# Editing a minibinder against a bacterial DUF2513 domain-containing protein

The target is a bacterial DUF2513 domain-containing protein.

Target sequence: MERDFDLIRAIFKEIEAKPAGVAYTNIRAFEDYDPAAVYAHFDLLIDAGFLKGRVVRVMKGISGIHIDELTWAGYEFLHAAADDSLWRKAKETILKPGVSVTFDLLLEWLKAQLRLPLGLP

Starting binder sequence: GRRSKRIYRAARRFVREKTGDEDVLEDLRRVVRALMPAADLANLEAEGDDDEDNDTEAQLQELIDWLVNVVYMNYPEYADELEAELRRAAQ

The two are predicted to dock like this:
Amino acid sequence: MERDFDLIRAIFKEIEAKPAGVAYTNIRAFEDYDPAAVYAHFDLLIDAGFLKGRVVRVMKGISGIHIDELTWAGYEFLHAAADDSLWRKAKETILKPGVSVTFDLLLEWLKAQLRLPLGLP
Amino acid sequence: GRRSKRIYRAARRFVREKTGDEDVLEDLRRVVRALMPAADLANLEAEGDDDEDNDTEAQLQELIDWLVNVVYMNYPEYADELEAELRRAAQ
């Protein structure tokens, strides 16, 4: 399954916006995406350590989610990716088709971009 | 509790009447079995009525979402109608 980083960013924004102490269970916020792809991205993000939660596999595929929160790593990614200008730059450079990037590398790249205007190493 | 049992029964009835899809009926059961505490699940699946109203609003919303998600995956055209039905059952 190909990773859709705009969808990943949208998922993080939805989880951050949820009320404290309330699990996130609504996949219909992502109507522009195939539901199977949405579920697979939740599963990927849990496995990668960015979300705490569960997906449920049933006869017809993944059809349930229960997401408690972003992990510390998930919050770091969201905060680094929050700037729309920087996100567009990421899509034009390290997220181009044919370029393979891990979440860790993307996060480090985003952090570095945030440091450049401030003169930090 | 009383409202969660009503919601689950309404979802099962809806799927049976609208689709007749036994696989989706089983997937409704699998989702609640996976996500619900065992004590709540046993009460949810038991025959007869549940007189206790010990469900929180958060629990009811989660249950509605879980059930609607199964239908949305398989019969997206029925998701809005089902959600409305389950919200009425939650009242």
């Amino acid at each position: 399954m190909e990773r859709d980083f705009d969808l990943i960013r949208a998922i993080f924004k939805e989880i951050e916006a949820k009320p404290a102490g309330v699990a996130y269970t609504n996949i219909r916020a992502f109507e522009d995406y195939d539901p199977a792809a949405v579920y697979a991205h939740f599963d990927l993000l849990i496995d990668a350590g960015f979300l705490k939660g569960r997906v449920v596999r049933v006869m017809k595929g993944i059809s349930g989610i229960h997401i408690d929160e972003l992990t510390w790593a998930g919050y770091e990614f969201l905060h680094a990716a929050a700037d729309d200008s920087l996100w567009r730059k990421a899509k034009e450079t390290i997220l181009k088709p044919g370029v393979s990037v891990t979440f860790d590398l993307l996060l480090e790249w985003l952090k570095a971009q945030l440091r450049l205007p401030l003169g930090l190493p | 509790g009383r409202r969660s049992k009503r919601i689950y029964r309404a979802a099962r009835r809806f799927v049976r009447e609208k689709t007749g899809d036994e696989d989706v009926l089983e997937d409704l059961r699998r989702v609640v079995r996976a996500l619900m505490p065992a004590a709540d699940l046993a009460n949810l699946e038991a025959e007869g009525d549940d007189d206790e109203d010990n469900d929180t609003e958060a629990q009811l919303q989660e249950l509605i979402d879980w059930l609607v998600n199964v239908v949305y995956m398989n019969y997206p055209e029925y998701a809005d109608e089902l959600e409305a039905e389950l919200r009425r059952a939650a009242q």

All structures and binding outcomes here are computed rather than measured.

## 1. A34R, L35K and N69W

Binder A34 and L35 rest against target V56, and the A34 backbone hydrogen-bonds to target R54. Binder N69 hydrogen-bonds to the backbone of target T25. With A34R, L35K and N69W, predicted binding moves sharply downward. No reliable pose emerges. The larger side chains may crowd the interface, but their effects cannot be separated.

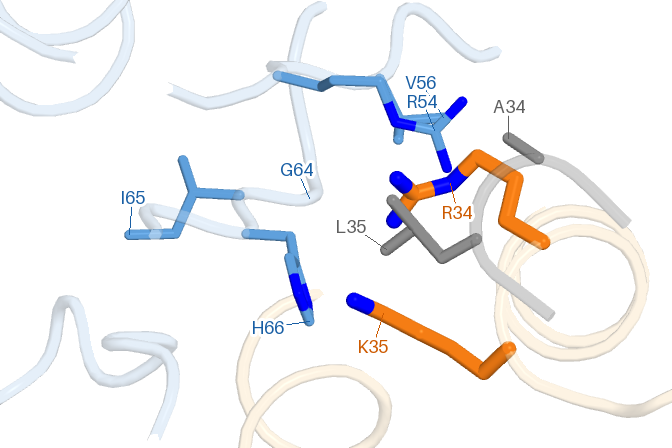
A34R and L35K are laid onto the earlier pose near target R54 and V56, with old side chains gray, new ones orange and target residues blue. These views use one predicted model apiece and draw its polar contacts as dashes; the discussion ignores those that don't recur across predictions.

## 2. N69L

N69L removes the binder amide that bonds to the backbone of target T25. Carrying this edit, the modelled complex appears far less stable than that of the working design. Its arrangement is uncertain. Leucine is close to asparagine in size, so the likely problem is its inability to form side-chain hydrogen bonds.

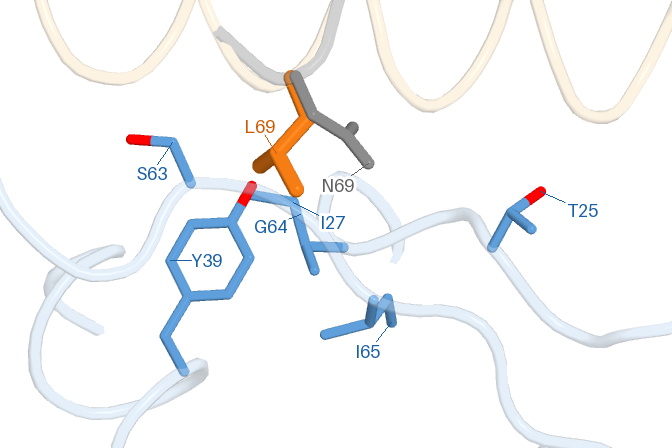
N69L is laid onto the earlier pose near target T25, I27 and Y39.

## 3. A34Y, L35Y and D80E

A34Y and L35Y enlarge the binder residues beside target V56, while D80E lengthens an acid paired with target R28. In the prediction, this mutant binds about as well as the working design, which is retained.

The pose shifts. Y34 keeps alanine's contacts and bonds to the backbone of target R57, but Y35 and E80 have no lasting partners. Elsewhere, gains at target H66, R28 and V56 may offset losses at K60.

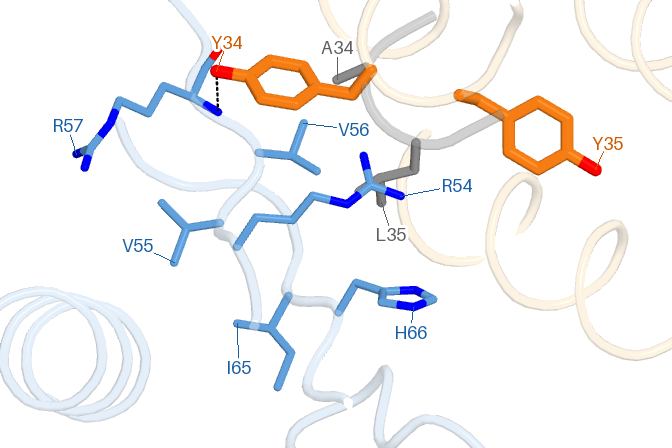
A34Y and L35Y are shown with target R54, V56 and R57.

## 4. M73E

M73E replaces a binder methionine nestled against target P35, A36 and Y39. Predicted binding moves downward. The mutant cannot be placed with confidence; a carboxylate probably suits this largely nonpolar patch poorly, because burying a charge costs it favorable contact with water.

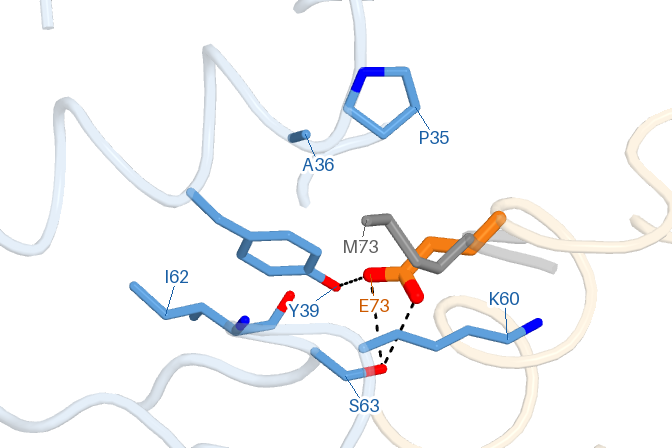
M73E is shown with target P35, A36 and Y39.

## 5. V24F, D27S and R30Y

V24F, D27S and R30Y all face one target loop. Binder V24 touches its K60, D27 and R30 touch its V58 and M59, and D27 also bonds to its backbone. With these edits, the complex is predicted to be much less stable. No dependable pose results. Added aromatic bulk or the missing aspartate could each contribute.

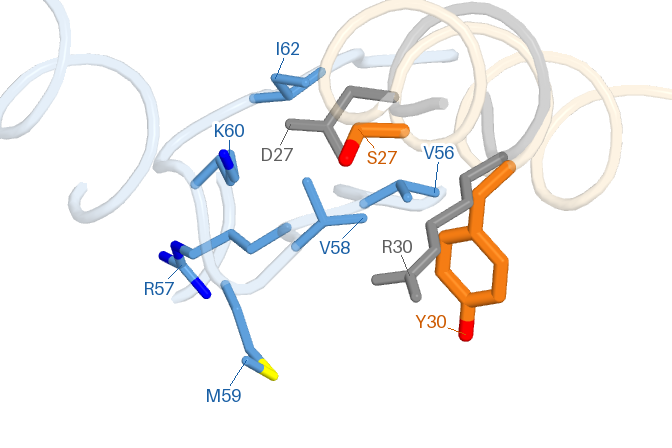
D27S and R30Y are shown with target V58, M59 and K60.

## 6. D27E

D27E adds a methylene to the binder acid that hydrogen-bonds to the backbone of target M59 and K60. The modelled mutant looks like a worse binder than the working design. Its placement is unresolved. With these neighbors, the longer side chain may overshoot the backbone groups that aspartate reaches.

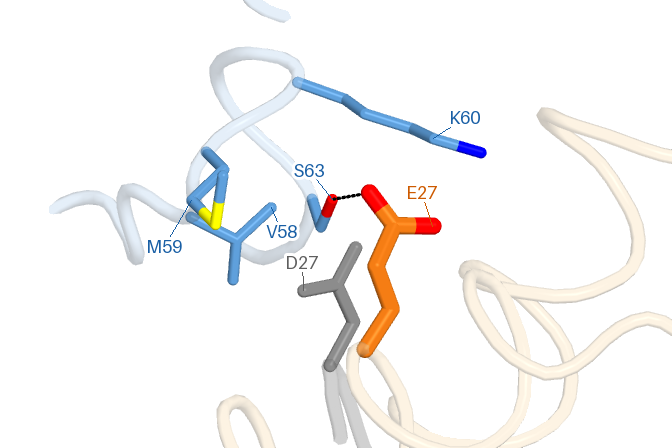
D27E is shown with target M59, K60 and S63.

## 7. D27E, R30E and L35H

D27E now comes with R30E, a charge reversal beside target V58 and M59, and L35H, which replaces a leucine touching target V56. Predicted binding moves sharply upward, and this mutant becomes the working design.

E27 hydrogen-bonds to target S63. E30 lies against target V58 and bonds to the M59 backbone, while H35 has no steady partner. Binder D21, D23 and V24 leave target K60, and binder E62, D65 and W66 gain contacts with target H66, N26 and V56, respectively. E30 may take over the backbone-binding role of D27, making glutamate acceptable at position 27, but the gain belongs to the edits as a group.

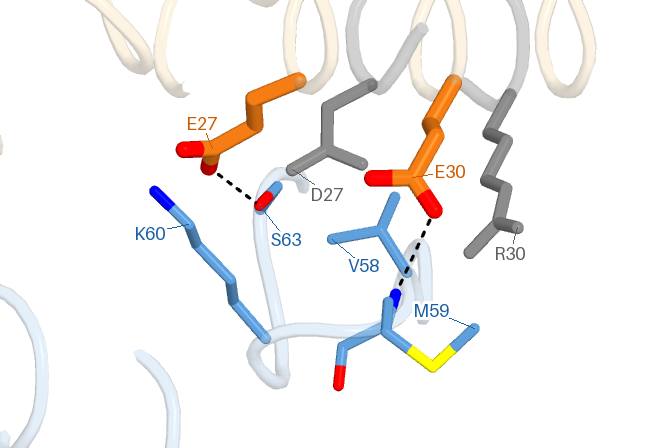
D27E and R30E are shown with target V58, M59 and S63.

## 8. E30K, E62T and A79L

E30K reverses the binder charge beside the target M59 backbone. E62T shortens a residue touching target T25 and bonding to H66, and A79L enlarges one against target R28. Carrying these edits, the computed complex appears far less stable. No pose is trustworthy, although the loss of either acid's hydrogen bond is a plausible cause.

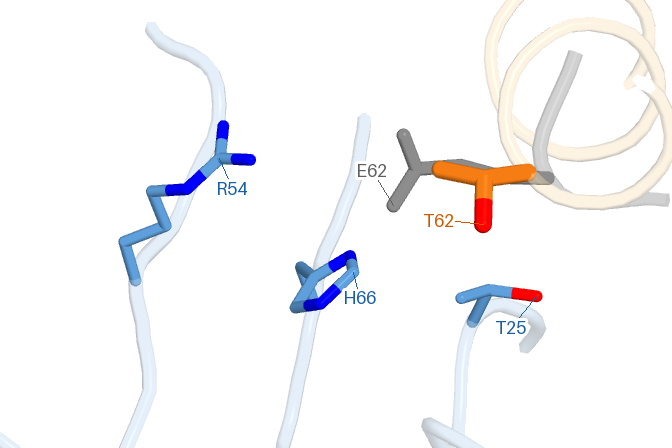
E62T is shown with target T25, R54 and H66.

## 9. V68E

V68E puts an acid on binder helix 4, where valine leans against target R28. The mutant is predicted to be a better binder and becomes the working design.

E68 forms a salt bridge with target R28, which loses its contacts with binder A79 and E83. Binder D65 and N69 gain hydrogen bonds to target N26, with N69 releasing the target T25 backbone. A complementary charge probably serves the arginine better than nonpolar contact alone.

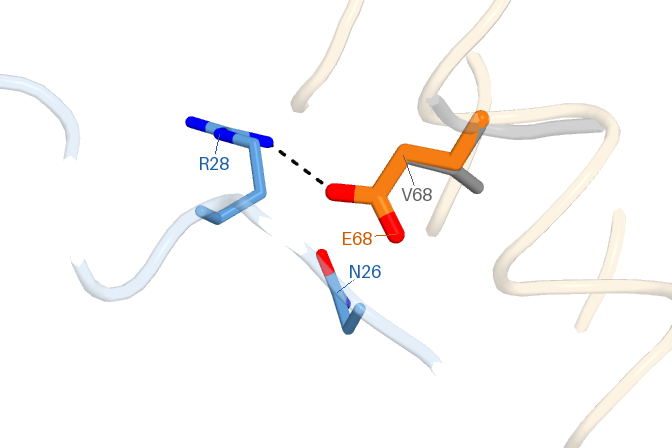
V68E is shown with target N26 and R28.

## 10. Y72K

Y72K removes a binder ring lying against target I27, R28 and P35. Predicted binding falls steeply. K72 makes no persistent contact, and despite some new contacts elsewhere, the binder loses hydrogen bonds from E27 to target S63 and from N69 to target N26. Lysine probably cannot replace the ring's broad surface, and the target arginine may repel it.

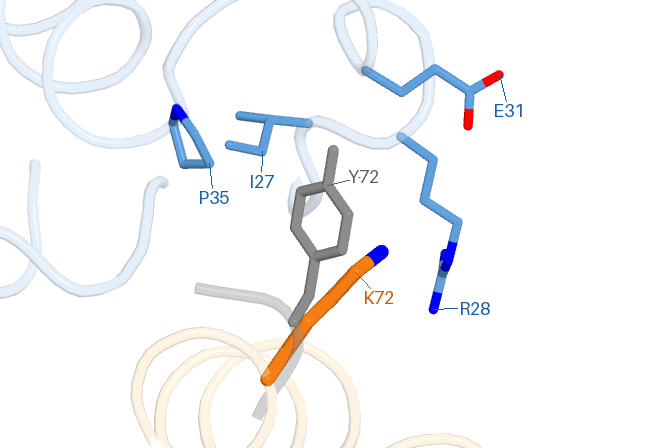
Y72K is shown with target I27, R28 and P35.

## 11. E27D, R29F and N69Q

E27D shortens the binder acid engaging target K60 and S63, and R29F changes a residue with no steady target contact. N69Q lengthens the amide bonded to target N26 and the I27 backbone. With these edits, the modelled complex appears less stable.

D27 bonds to the target M59 backbone, which binder E30 releases. Q69 bonds to target Y39 and the T25 and I27 backbones, but no longer to N26. These rearranged bonds may fit less well, though no single edit can be blamed.

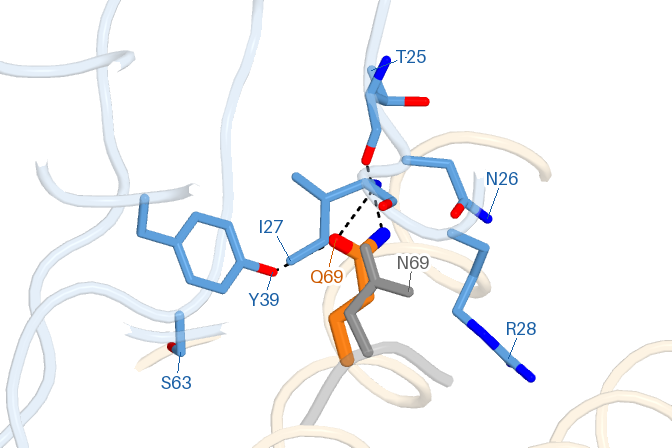
N69Q is shown with target T25, N26, I27 and Y39.

## 12. N69L

N69L now replaces a binder asparagine that touches and hydrogen-bonds to target N26 and I27. The mutant looks, by prediction, like a far worse binder than the working design. Again no reliable pose emerges. Matching results in two backgrounds suggest that this site needs a polar partner.

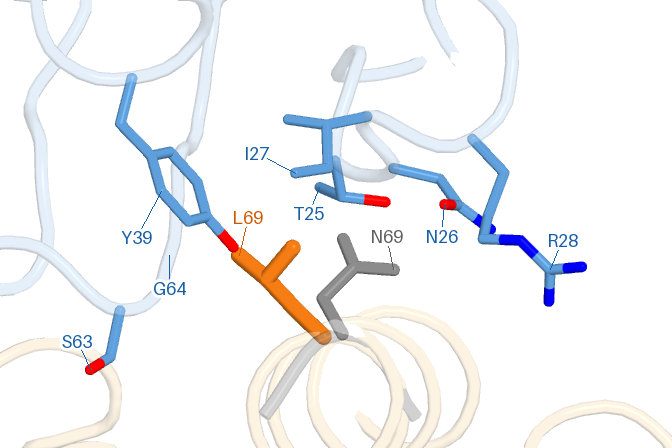
N69L is laid onto the earlier pose near target N26 and I27.

## 13. I7L, R12S and E27D

I7L and R12S alter binder helix 1 residues with no steady target contact, while E27D shortens the partner of target K60 and S63. Expected binding drops sharply. D27 keeps the salt bridge to target K60 but loses S63. That modest change does not clearly explain the drop, and the helix 1 edits may affect the binder's own fold.

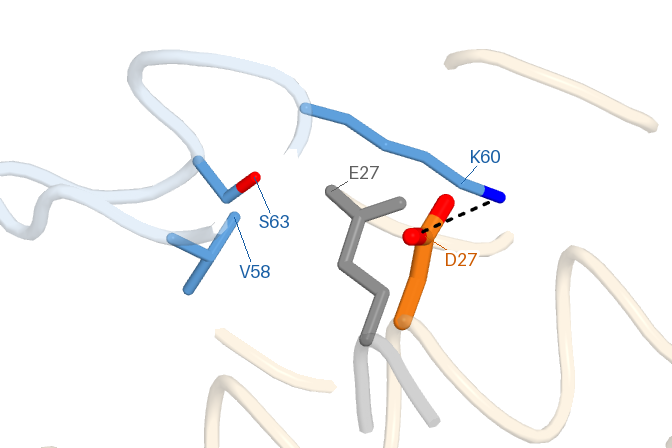
E27D is shown with target V58, K60 and S63.

## 14. N74E

N74E replaces the binder amide hydrogen-bonded to target K60. Carrying it, the predicted complex appears less stable. E74 forms no lasting contact, despite the opposite charge on the lysine. Its geometry may be unsuitable, or another acid may be unwelcome where binder E27 already pairs with that lysine.

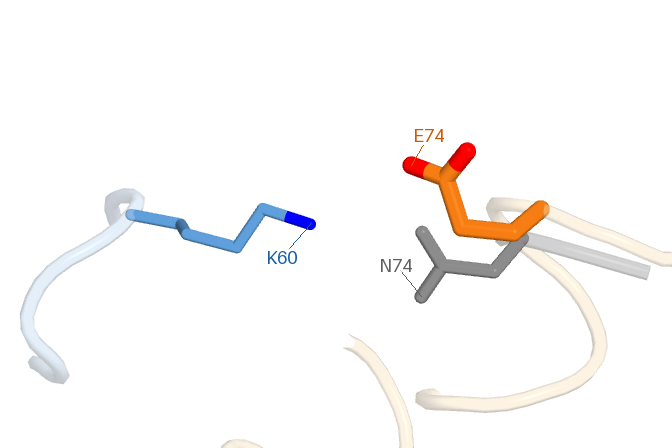
N74E is shown with target K60.

## 15. E62D, M73L and N74S

E62D shortens the binder's link to target T25 and H66, M73L introduces branching against target A36 and Y39, and N74S shortens a partner of target K60. The mutant is predicted to bind far worse than the working design. It has no well-defined pose. Each edit is conservative, but together they may sacrifice too much reach.

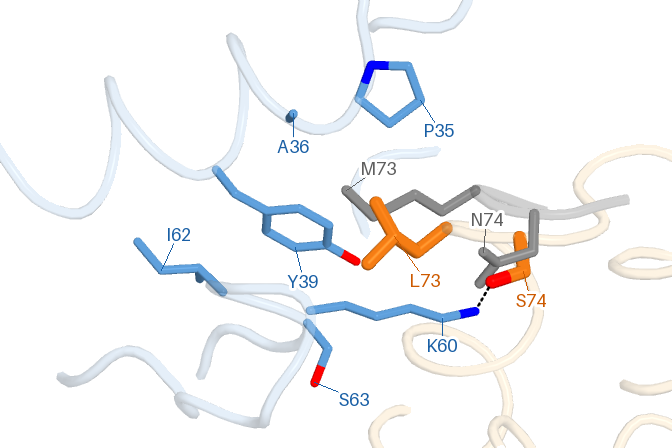
M73L and N74S are shown with target A36, Y39 and K60.

## 16. E30D, W66F and V71I

E30D shortens the binder acid bonded to the target M59 backbone. W66F replaces an indole that touches target V56 and I65 and bonds to the I65 backbone. V71I alters a residue without a steady target partner. Computed binding moves strongly downward.

D30 still touches target V58, and F66 meets target V56, G64 and I65, but both backbone bonds disappear, as does the bond from binder N69 to target N26. Packing alone seems insufficient, though the individual costs are unknown.

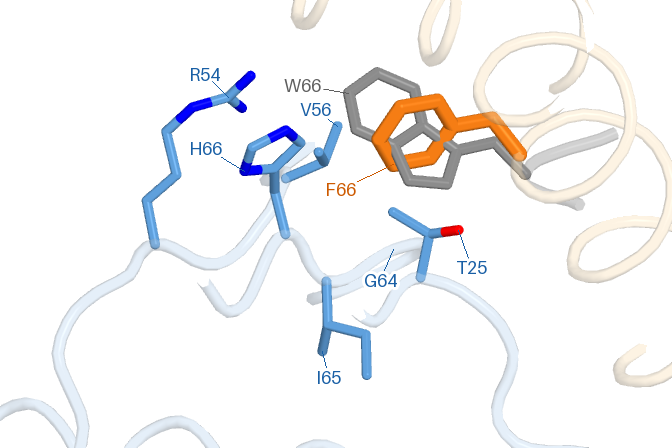
W66F is shown with target V56, G64 and I65.

## 17. E27T, D65H and N74Q

E27T removes the binder acid engaging target K60 and S63, D65H replaces one bonded to target T25 and N26, and N74Q lengthens the amide bonded to target K60. The modelled complex appears about as stable as that of the working design, so the edits are not kept.

T27 only grazes target V58 and S63, and Q74 loses steady contact. H65 stays against target T25 and N26, bonding to T25. A new salt bridge from binder D23 to target K60 may compensate for the losses.

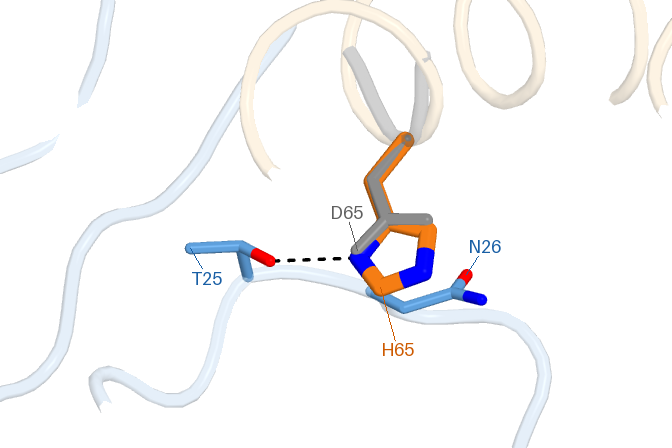
D65H is shown with target T25 and N26.

## 18. E30W

E30W replaces the binder glutamate that touches target V58 and bonds to the M59 backbone. In the prediction, the mutant looks like a much worse binder. W30 lies against both target residues but loses the hydrogen bond. This loop apparently favors an acceptor for its backbone NH over extra nonpolar surface.

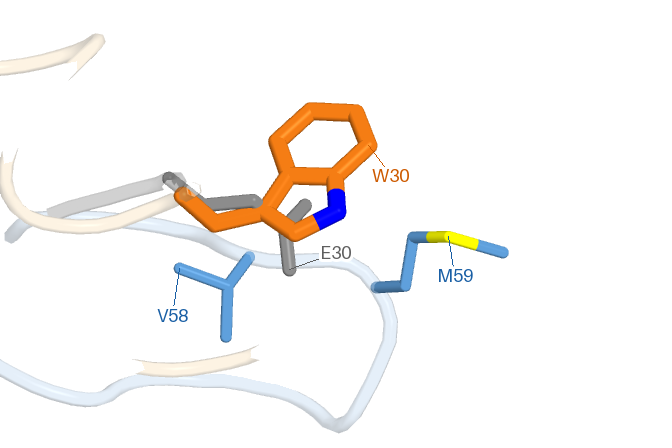
E30W is shown with target V58 and M59.

## 19. W66T

W66T removes the binder indole that covers target V56 and I65 and bonds to the I65 backbone. Predicted binding declines sharply. T66 has no steady partner, and binder N69 slips from target N26 toward T25. Threonine is probably too small to reach the target strands and hold helix 4 in position.

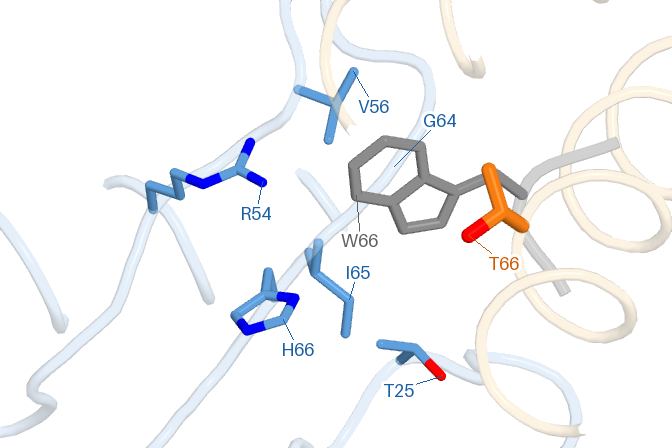
W66T is shown with target T25, V56 and I65.

## What this target wants from a binder

The best design is mutant 9, which carries D27E, R30E, L35H and V68E. It has a confidently modelled interface and is predicted to bind far better than the starting binder.

Final sequence: GRRSKRIYRAARRFVREKTGDEDVLEELREVVRAHMPAADLANLEAEGDDDEDNDTEAQLQELIDWLENVVYMNYPEYADELEAELRRAAQ

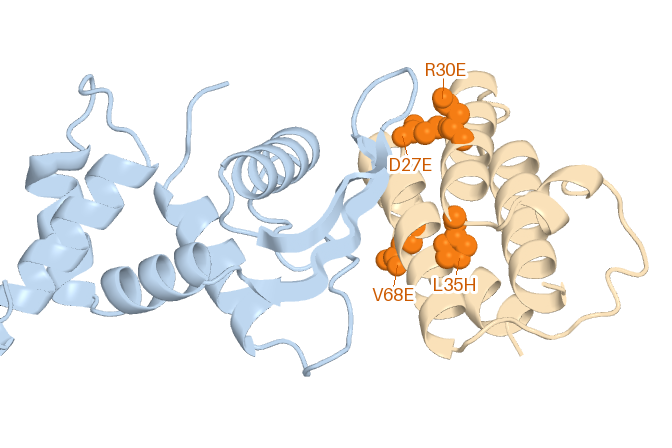
The whole final complex shows the target in pale blue and the binder in pale orange, with side chains that differ from the start as orange spheres.

The predictions favor an interface centered on binder helix 4. They favor tryptophan at 66 against target V56 and I65, asparagine at 69 bonding to target N26 and I27, tyrosine at 72 against target I27, R28 and P35, and methionine at 73 against target A36 and Y39. Glutamate at 68 complements target R28. Binder E62 and N74 add hydrogen bonds to target H66 and K60, though neither bond is shown to be essential.

On binder helix 2, the predictions favor glutamate at 30, reaching the target M59 backbone. Glutamate at 27 is favored only in combination, and positions 27, 65 and 74 tolerate at least one joint replacement.

The predictions argue against leucine at binder position 69, a small residue at 66, lysine at 72, glutamate at 73 or 74, and trading the hydrogen bond at 30 for aromatic bulk.